A helical minibinder against a DUF3237 protein

The starting design was an 80-residue minibinder that laid its second and third helices across the strands and loops on one face of its target, a DUF3237 domain-containing protein from Sphingomonadaceae.

Target: MTELSIALDREPQFIAKIGFAPAFEVRLEFEPVRIEQTPHGERRMRKIVGGAISGKIEGAVYPSGGGDYSLKRTDGVTDLNTHIVLRDKKGEWLYIRNIGYARLDGYQRVTSCMDVDVRSDHNWVLGLFFVGVIEEPNDASALIRFFEVL

Starting design: SSAADIAELEQLLARLLALAADPGVTSEDLERIKSEARDAIFEIRRRRDDDDDDDDADAIEELTYQFWLNANDLQFALEQ

In silico complex, binder last:
């Protein structure tokens, strides 16, 4: 038995019961980004002017709310901070707050707080943890796929 | 003016619906009208103030919502 074999025998033996199930995707449309150099890094600000949600919730982004207020740090990582206000086809509201990271290698991941009225048809989001994967097909839009953490 | 802003959004929505009915519509056509809508909405919001008529503000918000709802429907159809 080698030294490596002994070290592997000491590895944790628990099995994590974490899974992911797709919930919905959100397409965001932005105004042009404003970029400011601050003592905290490069502040990047984009108001949301439109978008839509599809999947377990169907609707569009509410046009008078929301924005992306990210910070590119000196190490090249961007702290993501996005507020999204959506209205479903029946007029029910959903609020999403995203916090996460974008890296220069293309990794973009967020965790999300979801809020709705407690009487909403969508109140099932209130007790769940969500993660999101972000793609930016162009500089004026983003596609975010949200997953329930099981 | 608010009336001009409402008319602009009504025209954008009508053009989007016409594109959605065109069997030859492309993703490039959709992106082009979305780009026009982003610019229009940005300018409309920059011009508005707190003294504007609430009914006009509600109409602008509803037209904007309907545009993006229908744009998303067309986007989904083009991706099939």
């Amino acid at each position: 038995m080698t030294e490596l074999s002994i070290a592997l025998d000491r590895e944790p033996q628990f099995i994590a019961k974490i899974g992911f199930a797709p919930a919905f995707e959100v397409r965001l449309e932005f105004e042009p980004v404003r970029i400011e150099q601050t003592p905290h890094g490069e502040r990047r600000m984009r108001k949301i002017v439109g978008g839509a949600i599809s999947g377990k919730i169907e609707g569009a982004v509410y046009p008078s709310g929301g924005g992306d207020y990210s910070l590119k740090r000196t190490d090249g990582v961007t702290d993501l901070n996005t507020h999204i206000v959506l209205r479903d086809k029946k007029g029910e509201w959903l609020y999403i707050r995203n916090i996460g990271y974008a890296r220069l290698d293309g990794y973009q991941r967020v965790t999300s707080c979801m809020d709705v009225d407690v009487r909403s048809d969508h109140n099932w989001v209130l007790g769940l943890f969500f993660v999101g994967v972000i793609e930016e097909p162009n500089d004026a839009s983003a596609l975010i796929r949200f997953f329930e953490v099981l | 003016s608010s009336a001009a802003d409402i008319a602009e959004l009504e025209q954008l929505l009508a053009r989007l619906l016409a594109l959605a009915a065109d069997p030859g519509v492309t993703s490039e056509d959709l992106e082009r009208i979305k780009s026009e809508a982003r610019d229009a909405i940005f300018e409309i919001r920059r011009r508005r103030d707190d003294d504007d008529d609430d009914d006009d503000a509600d109409a602008i918000e509803e037209l904007t919502y309907q545009f993006w709802l229908n744009a998303n429907d067309l986007q989904f159809a083009l991706e099939q």

From helix 2, the binder's Lys34 and Arg38 formed salt bridges with the target's Glu29, Ile41 rested on Val49, and Arg45 hydrogen-bonded to the backbone at Ile48 and Pro63. Helix 3 ran from the target's Tyr62 and Arg87, past Gly50 and Ala52, to Arg27. The structures were generated by a model, and the effects on binding were predicted from them, not measured. Each round edited the incumbent, the best design so far.

Round 1. E62F, in helix 3, scored far below the starting design. The binder's Glu62 had formed a salt bridge with the target's Arg87, and with phenylalanine there the binder could not be placed reliably. A bulky, uncharged ring was presumably a poor substitute for an acid beside that arginine.

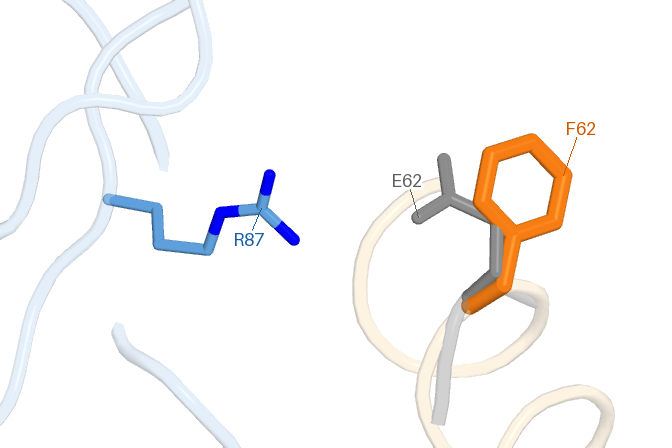
E62F beside the target's Arg87, with the old side chain in gray, the new one in orange and target residues in blue. Throughout, dashed lines are the polar contacts of just the one model drawn; a bond that most other predictions lack is treated as absent in the text.

Round 2. E61N and Y65M together were predicted to bind more tightly, and this design became the incumbent. The binder's Asn61 kept the hydrogen bond to the target's Tyr62, gave up the one to Ser64 and added contact with Pro63. Met65 lost tyrosine's backbone hydrogen bonds at the target's Arg87 and Asp88, but nestled among Ala60, Tyr62, Pro63 and Arg87. Flexible methionine may have fitted this patch better, though neither edit was tested alone.

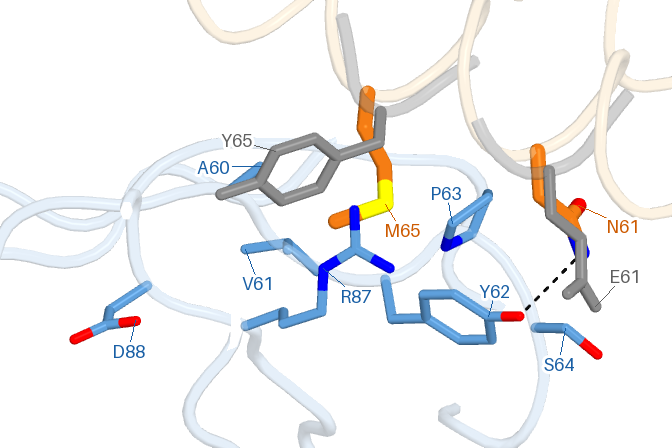
Y65M and E61N with the target's Ala60 to Ser64, Arg87 and Asp88.

Round 3. R45Y with N61L scored about level with the incumbent, which stayed. In helix 2, Tyr45 lay against the target's Pro63 and Ser64, where arginine had hydrogen-bonded to the backbone. The binder's Leu61 lost the hydrogen bond to the target's Tyr62 but touched that residue, Pro63 and Arg87. New packing may have offset the lost polar contacts.

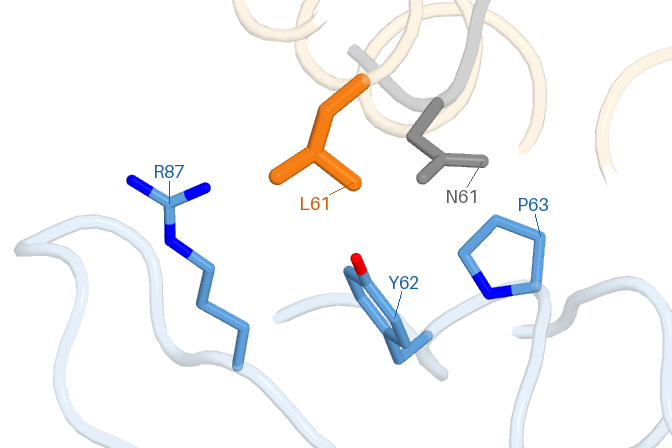
N61L with the target's Tyr62, Pro63 and Arg87.

Round 4. W68H and L69E left predicted binding essentially unchanged and were not kept. The binder's His68 still covered the target's Glu29, Gly50 and Gly51, without tryptophan's hydrogen bond to the Val49 backbone. Glu69 retained leucine's contacts with the target's Gly59 and Ala60 and reached Lys89. The binder's Lys34 also lost its salt bridge, so these contacts did not fully explain the tie.

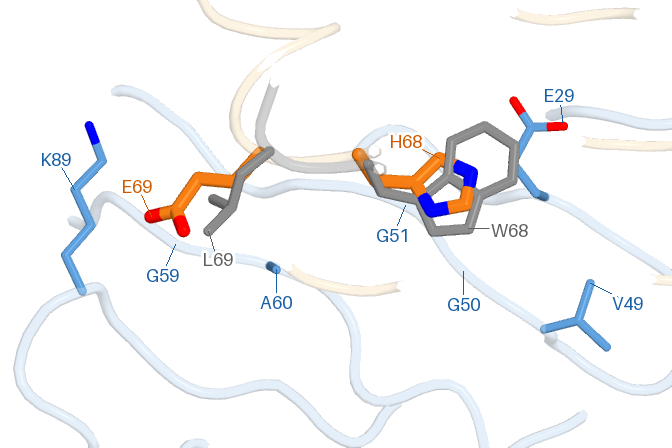
W68H and L69E with the target's Glu29, Val49 to Gly51, Gly59, Ala60 and Lys89.

Round 5. E62D with L69M also scored much like the incumbent and was set aside. The shorter Asp62 only grazed the target's Arg87, while Met69 covered Gly59 and Ala60 and extended to Lys89. The full salt bridge was apparently dispensable, at least with an acid still nearby and methionine at 69.

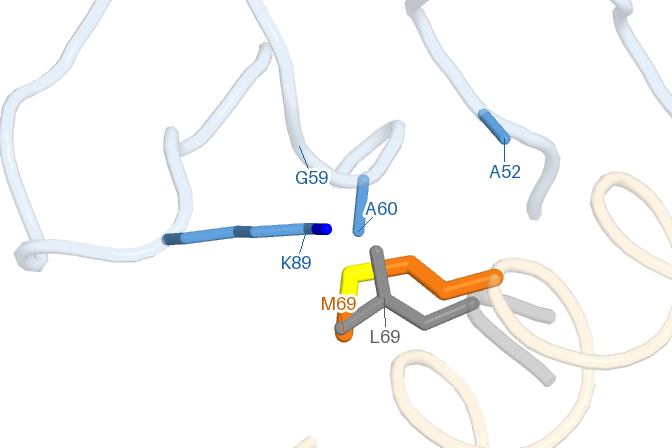
L69M with the target's Ala52, Gly59, Ala60 and Lys89.

Round 6. L69S was predicted to bind more weakly. Serine made no lasting contact where leucine had covered the target's Gly59 and Ala60, and the binder's Asn72 lost its hydrogen bond to the target's Ser54. Glycine and alanine offer a low surface, which serine was probably too short to reach.

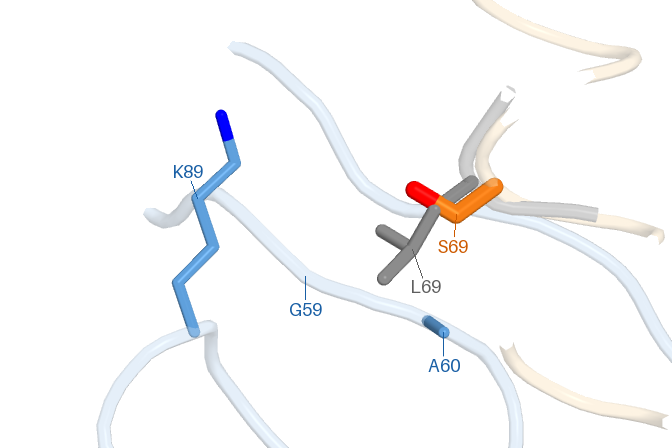
L69S with the target's Gly59, Ala60 and Lys89.

Round 7. R45H together with N72R scored below the incumbent. The binder's His45 touched the target's Pro63 without arginine's backbone hydrogen bond. Arg72 kept asparagine's contacts with the target's Ala52 and Ser54, adding a hydrogen bond to the Ile53 backbone and a salt bridge with Glu58, but it came close to the positive Lys89. That repulsion, the loss at 45, or both may have outweighed the gains.

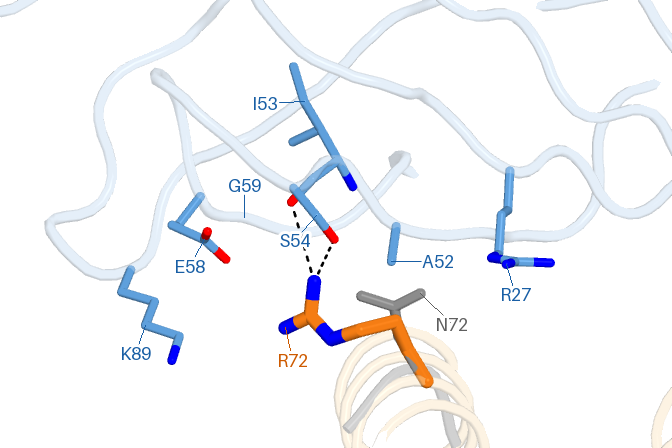
N72R with the target's Arg27, Ala52 to Ser54, Glu58, Gly59 and Lys89.

Round 8. With E31L, in helix 2, the prediction was for weaker binding. Glutamate and leucine alike merely brushed the target's Asn138, so direct contacts explained little. Nearby, the binder's Arg38 lost a hydrogen bond to the target's Ser141, which hinted at an indirect effect.

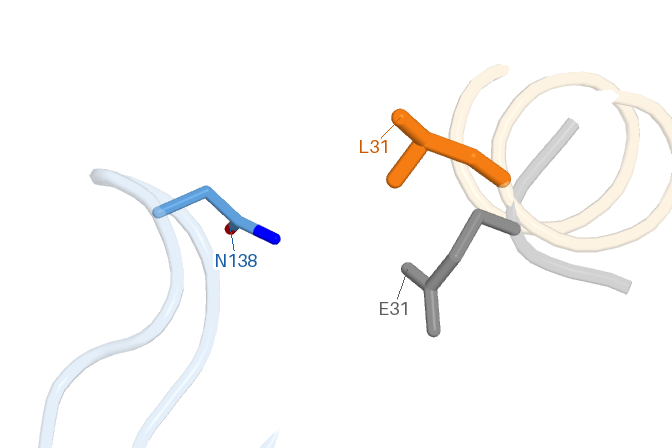
E31L beside the target's Asn138.

Round 9. The pair N61I and W68K scored far below the incumbent and yielded no trustworthy complex. Isoleucine could not supply Asn61's hydrogen bond to the target's Tyr62, and lysine removed the ring that had covered the target's Gly50 and Gly51. Since leucine at 61 and histidine at 68 had been tolerated in other pairs, losing the ring was a plausible cause, but an unproven one.

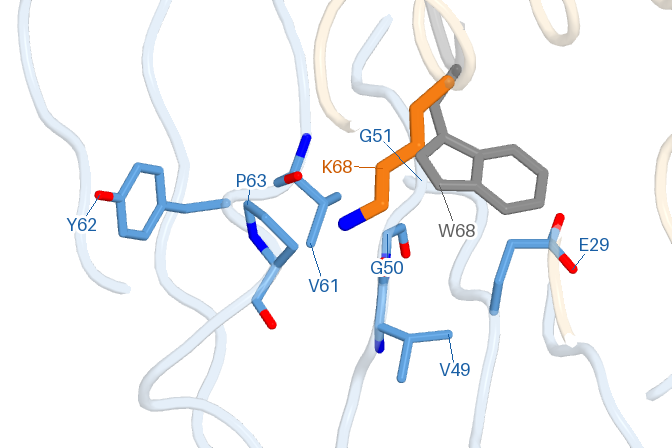
W68K laid onto the earlier design's pose, with the target's Glu29, Val49 to Gly51 and Val61 to Pro63.

Round 10. N72W was predicted to bind much more weakly. Tryptophan touched the target's Arg27 and Ala52 but lacked asparagine's hydrogen bond to Ser54. Further away, the binder's Arg38 and Leu69 both lost contacts, suggesting that the large ring had disturbed how the helices sat.

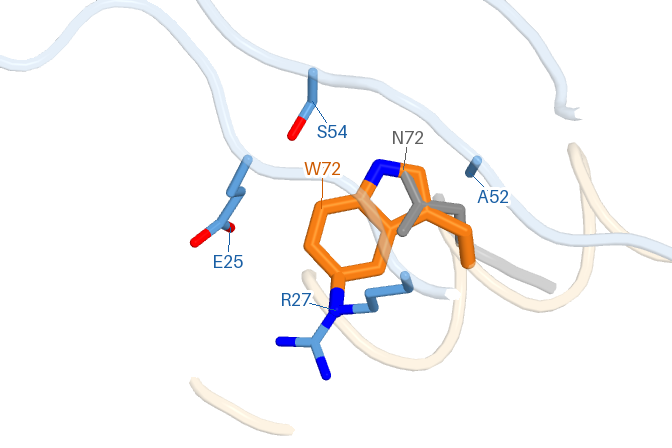
N72W with the target's Glu25, Arg27, Ala52 and Ser54.

Round 11. D73Y, in helix 3, scored below the incumbent, although neither aspartate nor tyrosine held a lasting contact with the target. The binder's Leu69 came away from the target's Gly59 and Ala60, and Asn72 lost its bond to Ser54. The cost therefore seemed to come through the neighbours.

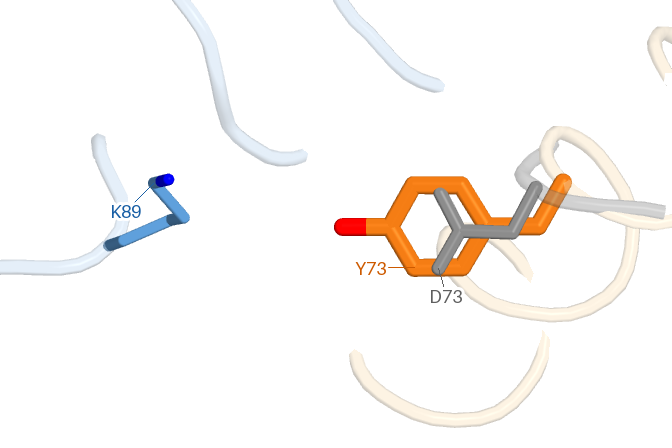
D73Y near the target's Lys89.

Round 12. Combining M65R and L69K gave a design that scored far below the incumbent, with no dependable binding pose. The binder's Met65 and Leu69 had covered the patch around the target's Ala60. Positive charges there, near the target's Arg87 and Lys89, were probably repelled, though the two edits could not be separated.

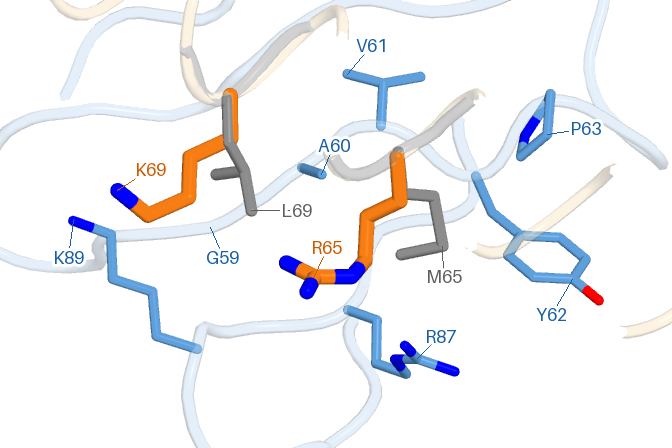
M65R and L69K laid onto the earlier design's pose, with the target's Gly59 to Pro63, Arg87 and Lys89.

Round 13. R45L was expected to bind more weakly than the incumbent. Leucine touched the target's Val49 instead of hydrogen-bonding to the Pro63 backbone, and the binder's Arg38 lost its bond to the target's Ser141. Reaching the Pro63 loop may have mattered, as arginine and the tolerated tyrosine both did so; histidine's result was confounded by its partner edit.

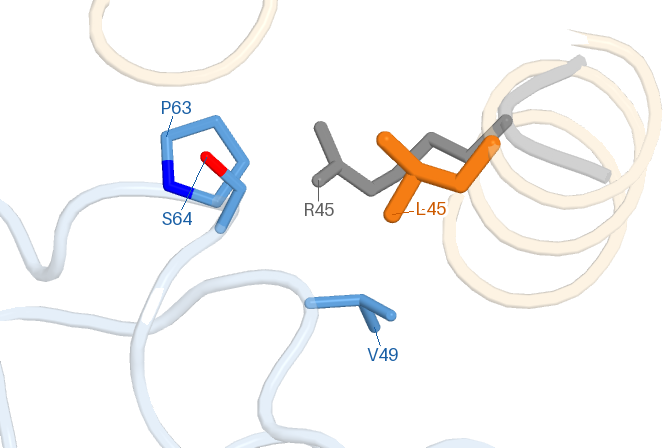
R45L with the target's Val49, Pro63 and Ser64.

Round 14. L69I made no clear difference to predicted binding, and leucine stayed. Isoleucine covered the target's Gly59 and Ala60 just as leucine had, although the binder's Asn72 lost its bond to the target's Ser54. Enough bulk to reach this surface seemed to matter more than exact shape.

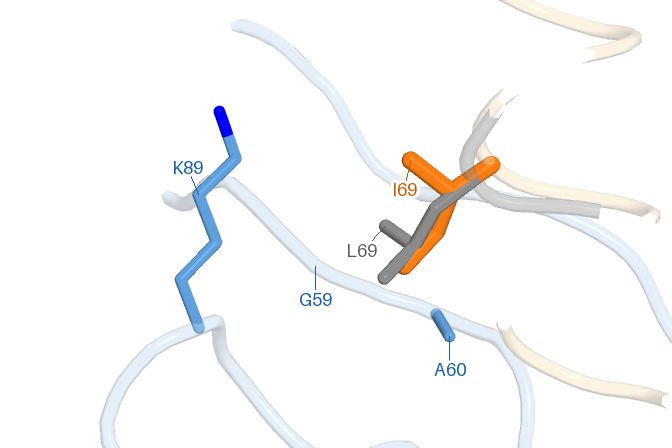
L69I with the target's Gly59, Ala60 and Lys89.

Round 15. R38F and T64L scored far below the incumbent, and the model found no convincing placement. The binder's Arg38 had paired with the target's Glu29, hydrogen-bonded to Ser141 and touched Ala140, while Thr64 had rested on Pro63. Phenylalanine could replace neither polar interaction, making it the likelier culprit, but crowding by Leu64 remained possible.

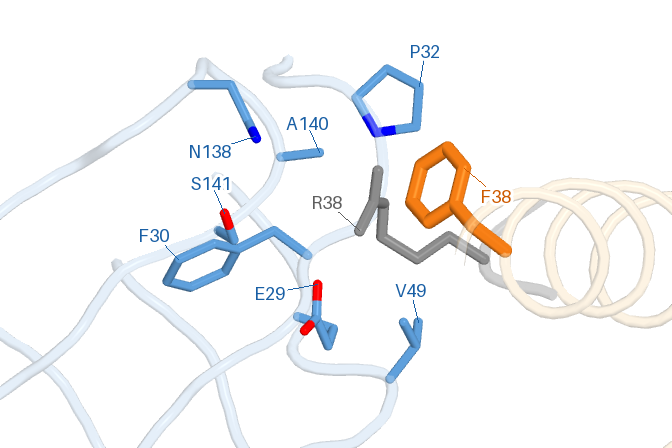
R38F with the target's Glu29, Phe30, Pro32, Val49, Asn138, Ala140 and Ser141.

Round 16. I41V, in helix 2, scored above the incumbent and replaced it, carrying Asn61 and Met65 forward. Valine sat against the target's Val49, as isoleucine had. The contacts did not explain the gain, though being one carbon smaller may have eased the fit.

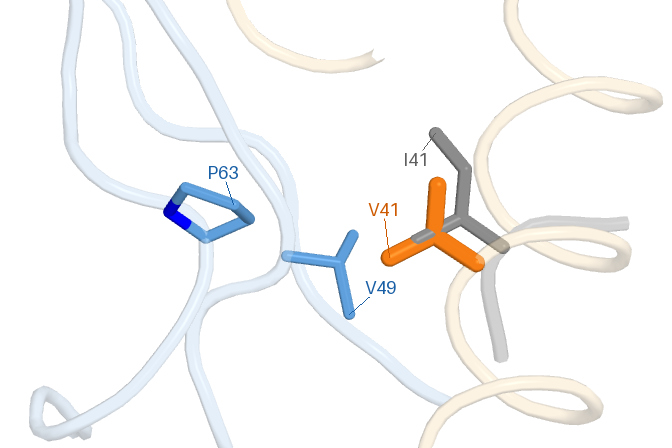
I41V with the target's Val49 and Pro63.

Round 17. K34T was predicted to bind far more weakly than the new incumbent. Threonine no longer engaged the target where lysine had formed a salt bridge with Glu29, and the binder's Arg45 and Gln75 lost contacts too. A long, positive side chain probably helped seat helix 2, although the tie in round 4 had survived without that bridge.

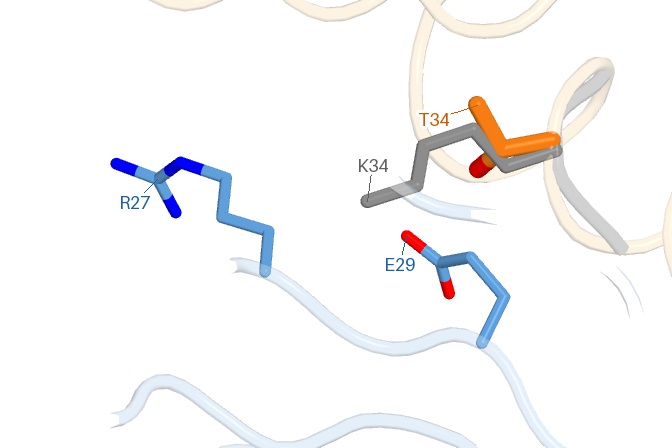
K34T with the target's Arg27 and Glu29.

Round 18. N72E with F76K scored above the incumbent and took its place. The binder's Glu72 stayed on the target's Ala52 and exchanged the Ser54 hydrogen bond for a salt bridge with Arg27. Lys76 paired with the target's Glu25, where phenylalanine had lain against Glu25 and Ser54. Each new residue also sat near a like charge, but together they seemed to complement the target's adjacent acid and base.

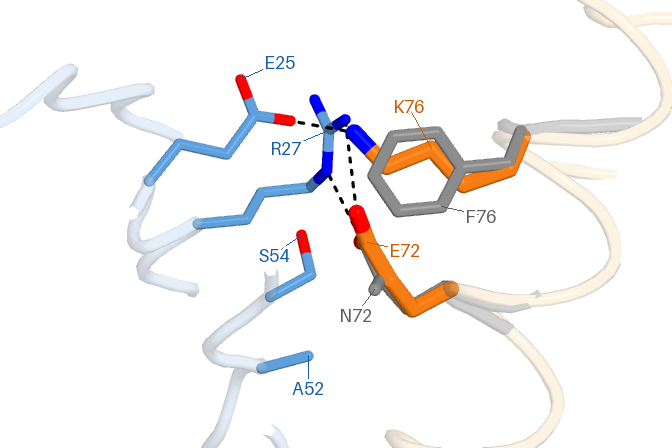
N72E and F76K with the target's Glu25, Arg27, Ala52 and Ser54.

Round 19. E72G scored below the incumbent. Glycine lost the salt bridge with the target's Arg27 and hardly met Ala52. The binder's Lys76 switched from the target's Glu25 to Glu58, and Asp73 paired with Lys89, without making up the deficit. This supported a contribution from Glu72, although glycine also tends to destabilize helices.

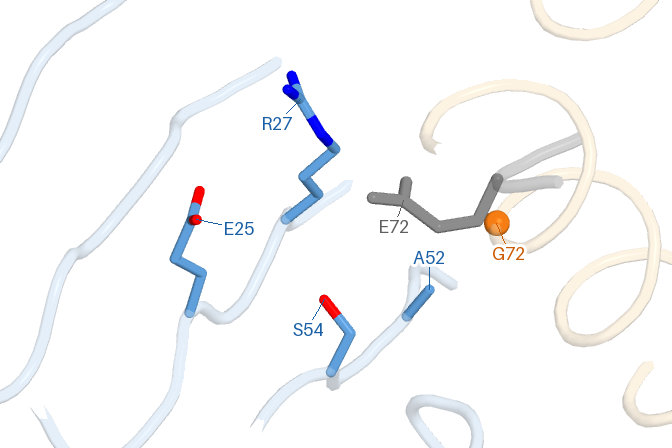
E72G with the target's Glu25, Arg27, Ala52 and Ser54.

The best design overall was that of round 18, carrying I41V, E61N, Y65M, N72E and F76K. It scored far above the start, and its interface was modelled with confidence.

Final design: SSAADIAELEQLLARLLALAADPGVTSEDLERIKSEARDAVFEIRRRRDDDDDDDDADAINELTMQFWLNAEDLQKALEQ

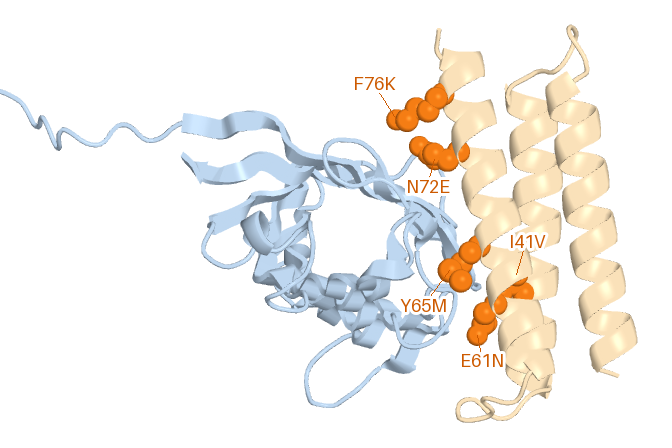
The whole final complex, with the target pale blue, the binder pale orange and side chains that differ from the start as orange spheres.

For this target, the predictions favored a closely fitting centre flanked by matched charges. In helix 2, they favored long, positive side chains at 34 and 38 facing the target's Glu29, and valine at 41 against Val49. Arginine at 45 and glutamate at 31 were each preferable to leucine, though Arg45 was not among the final contacts.

In helix 3, they favored asparagine at 61 with methionine at 65 around the target's Tyr62 and Pro63, an acid at 62 near Arg87, and a ring at 68 over Gly50 and Gly51. Position 69 did well with leucine or a similarly sized residue covering the target's Gly59 and Ala60. Glutamate at 72 with lysine at 76 suited the target's Arg27 and Glu25.

The predictions argued against bulky aromatics at 62, 72 and 73, and against shrinking 34, 69 or 72 to threonine, serine or glycine, respectively. On the weaker evidence of paired edits, they also disfavored phenylalanine at 38, lysine at 68, and added positive charge near the target's Arg87 and Lys89.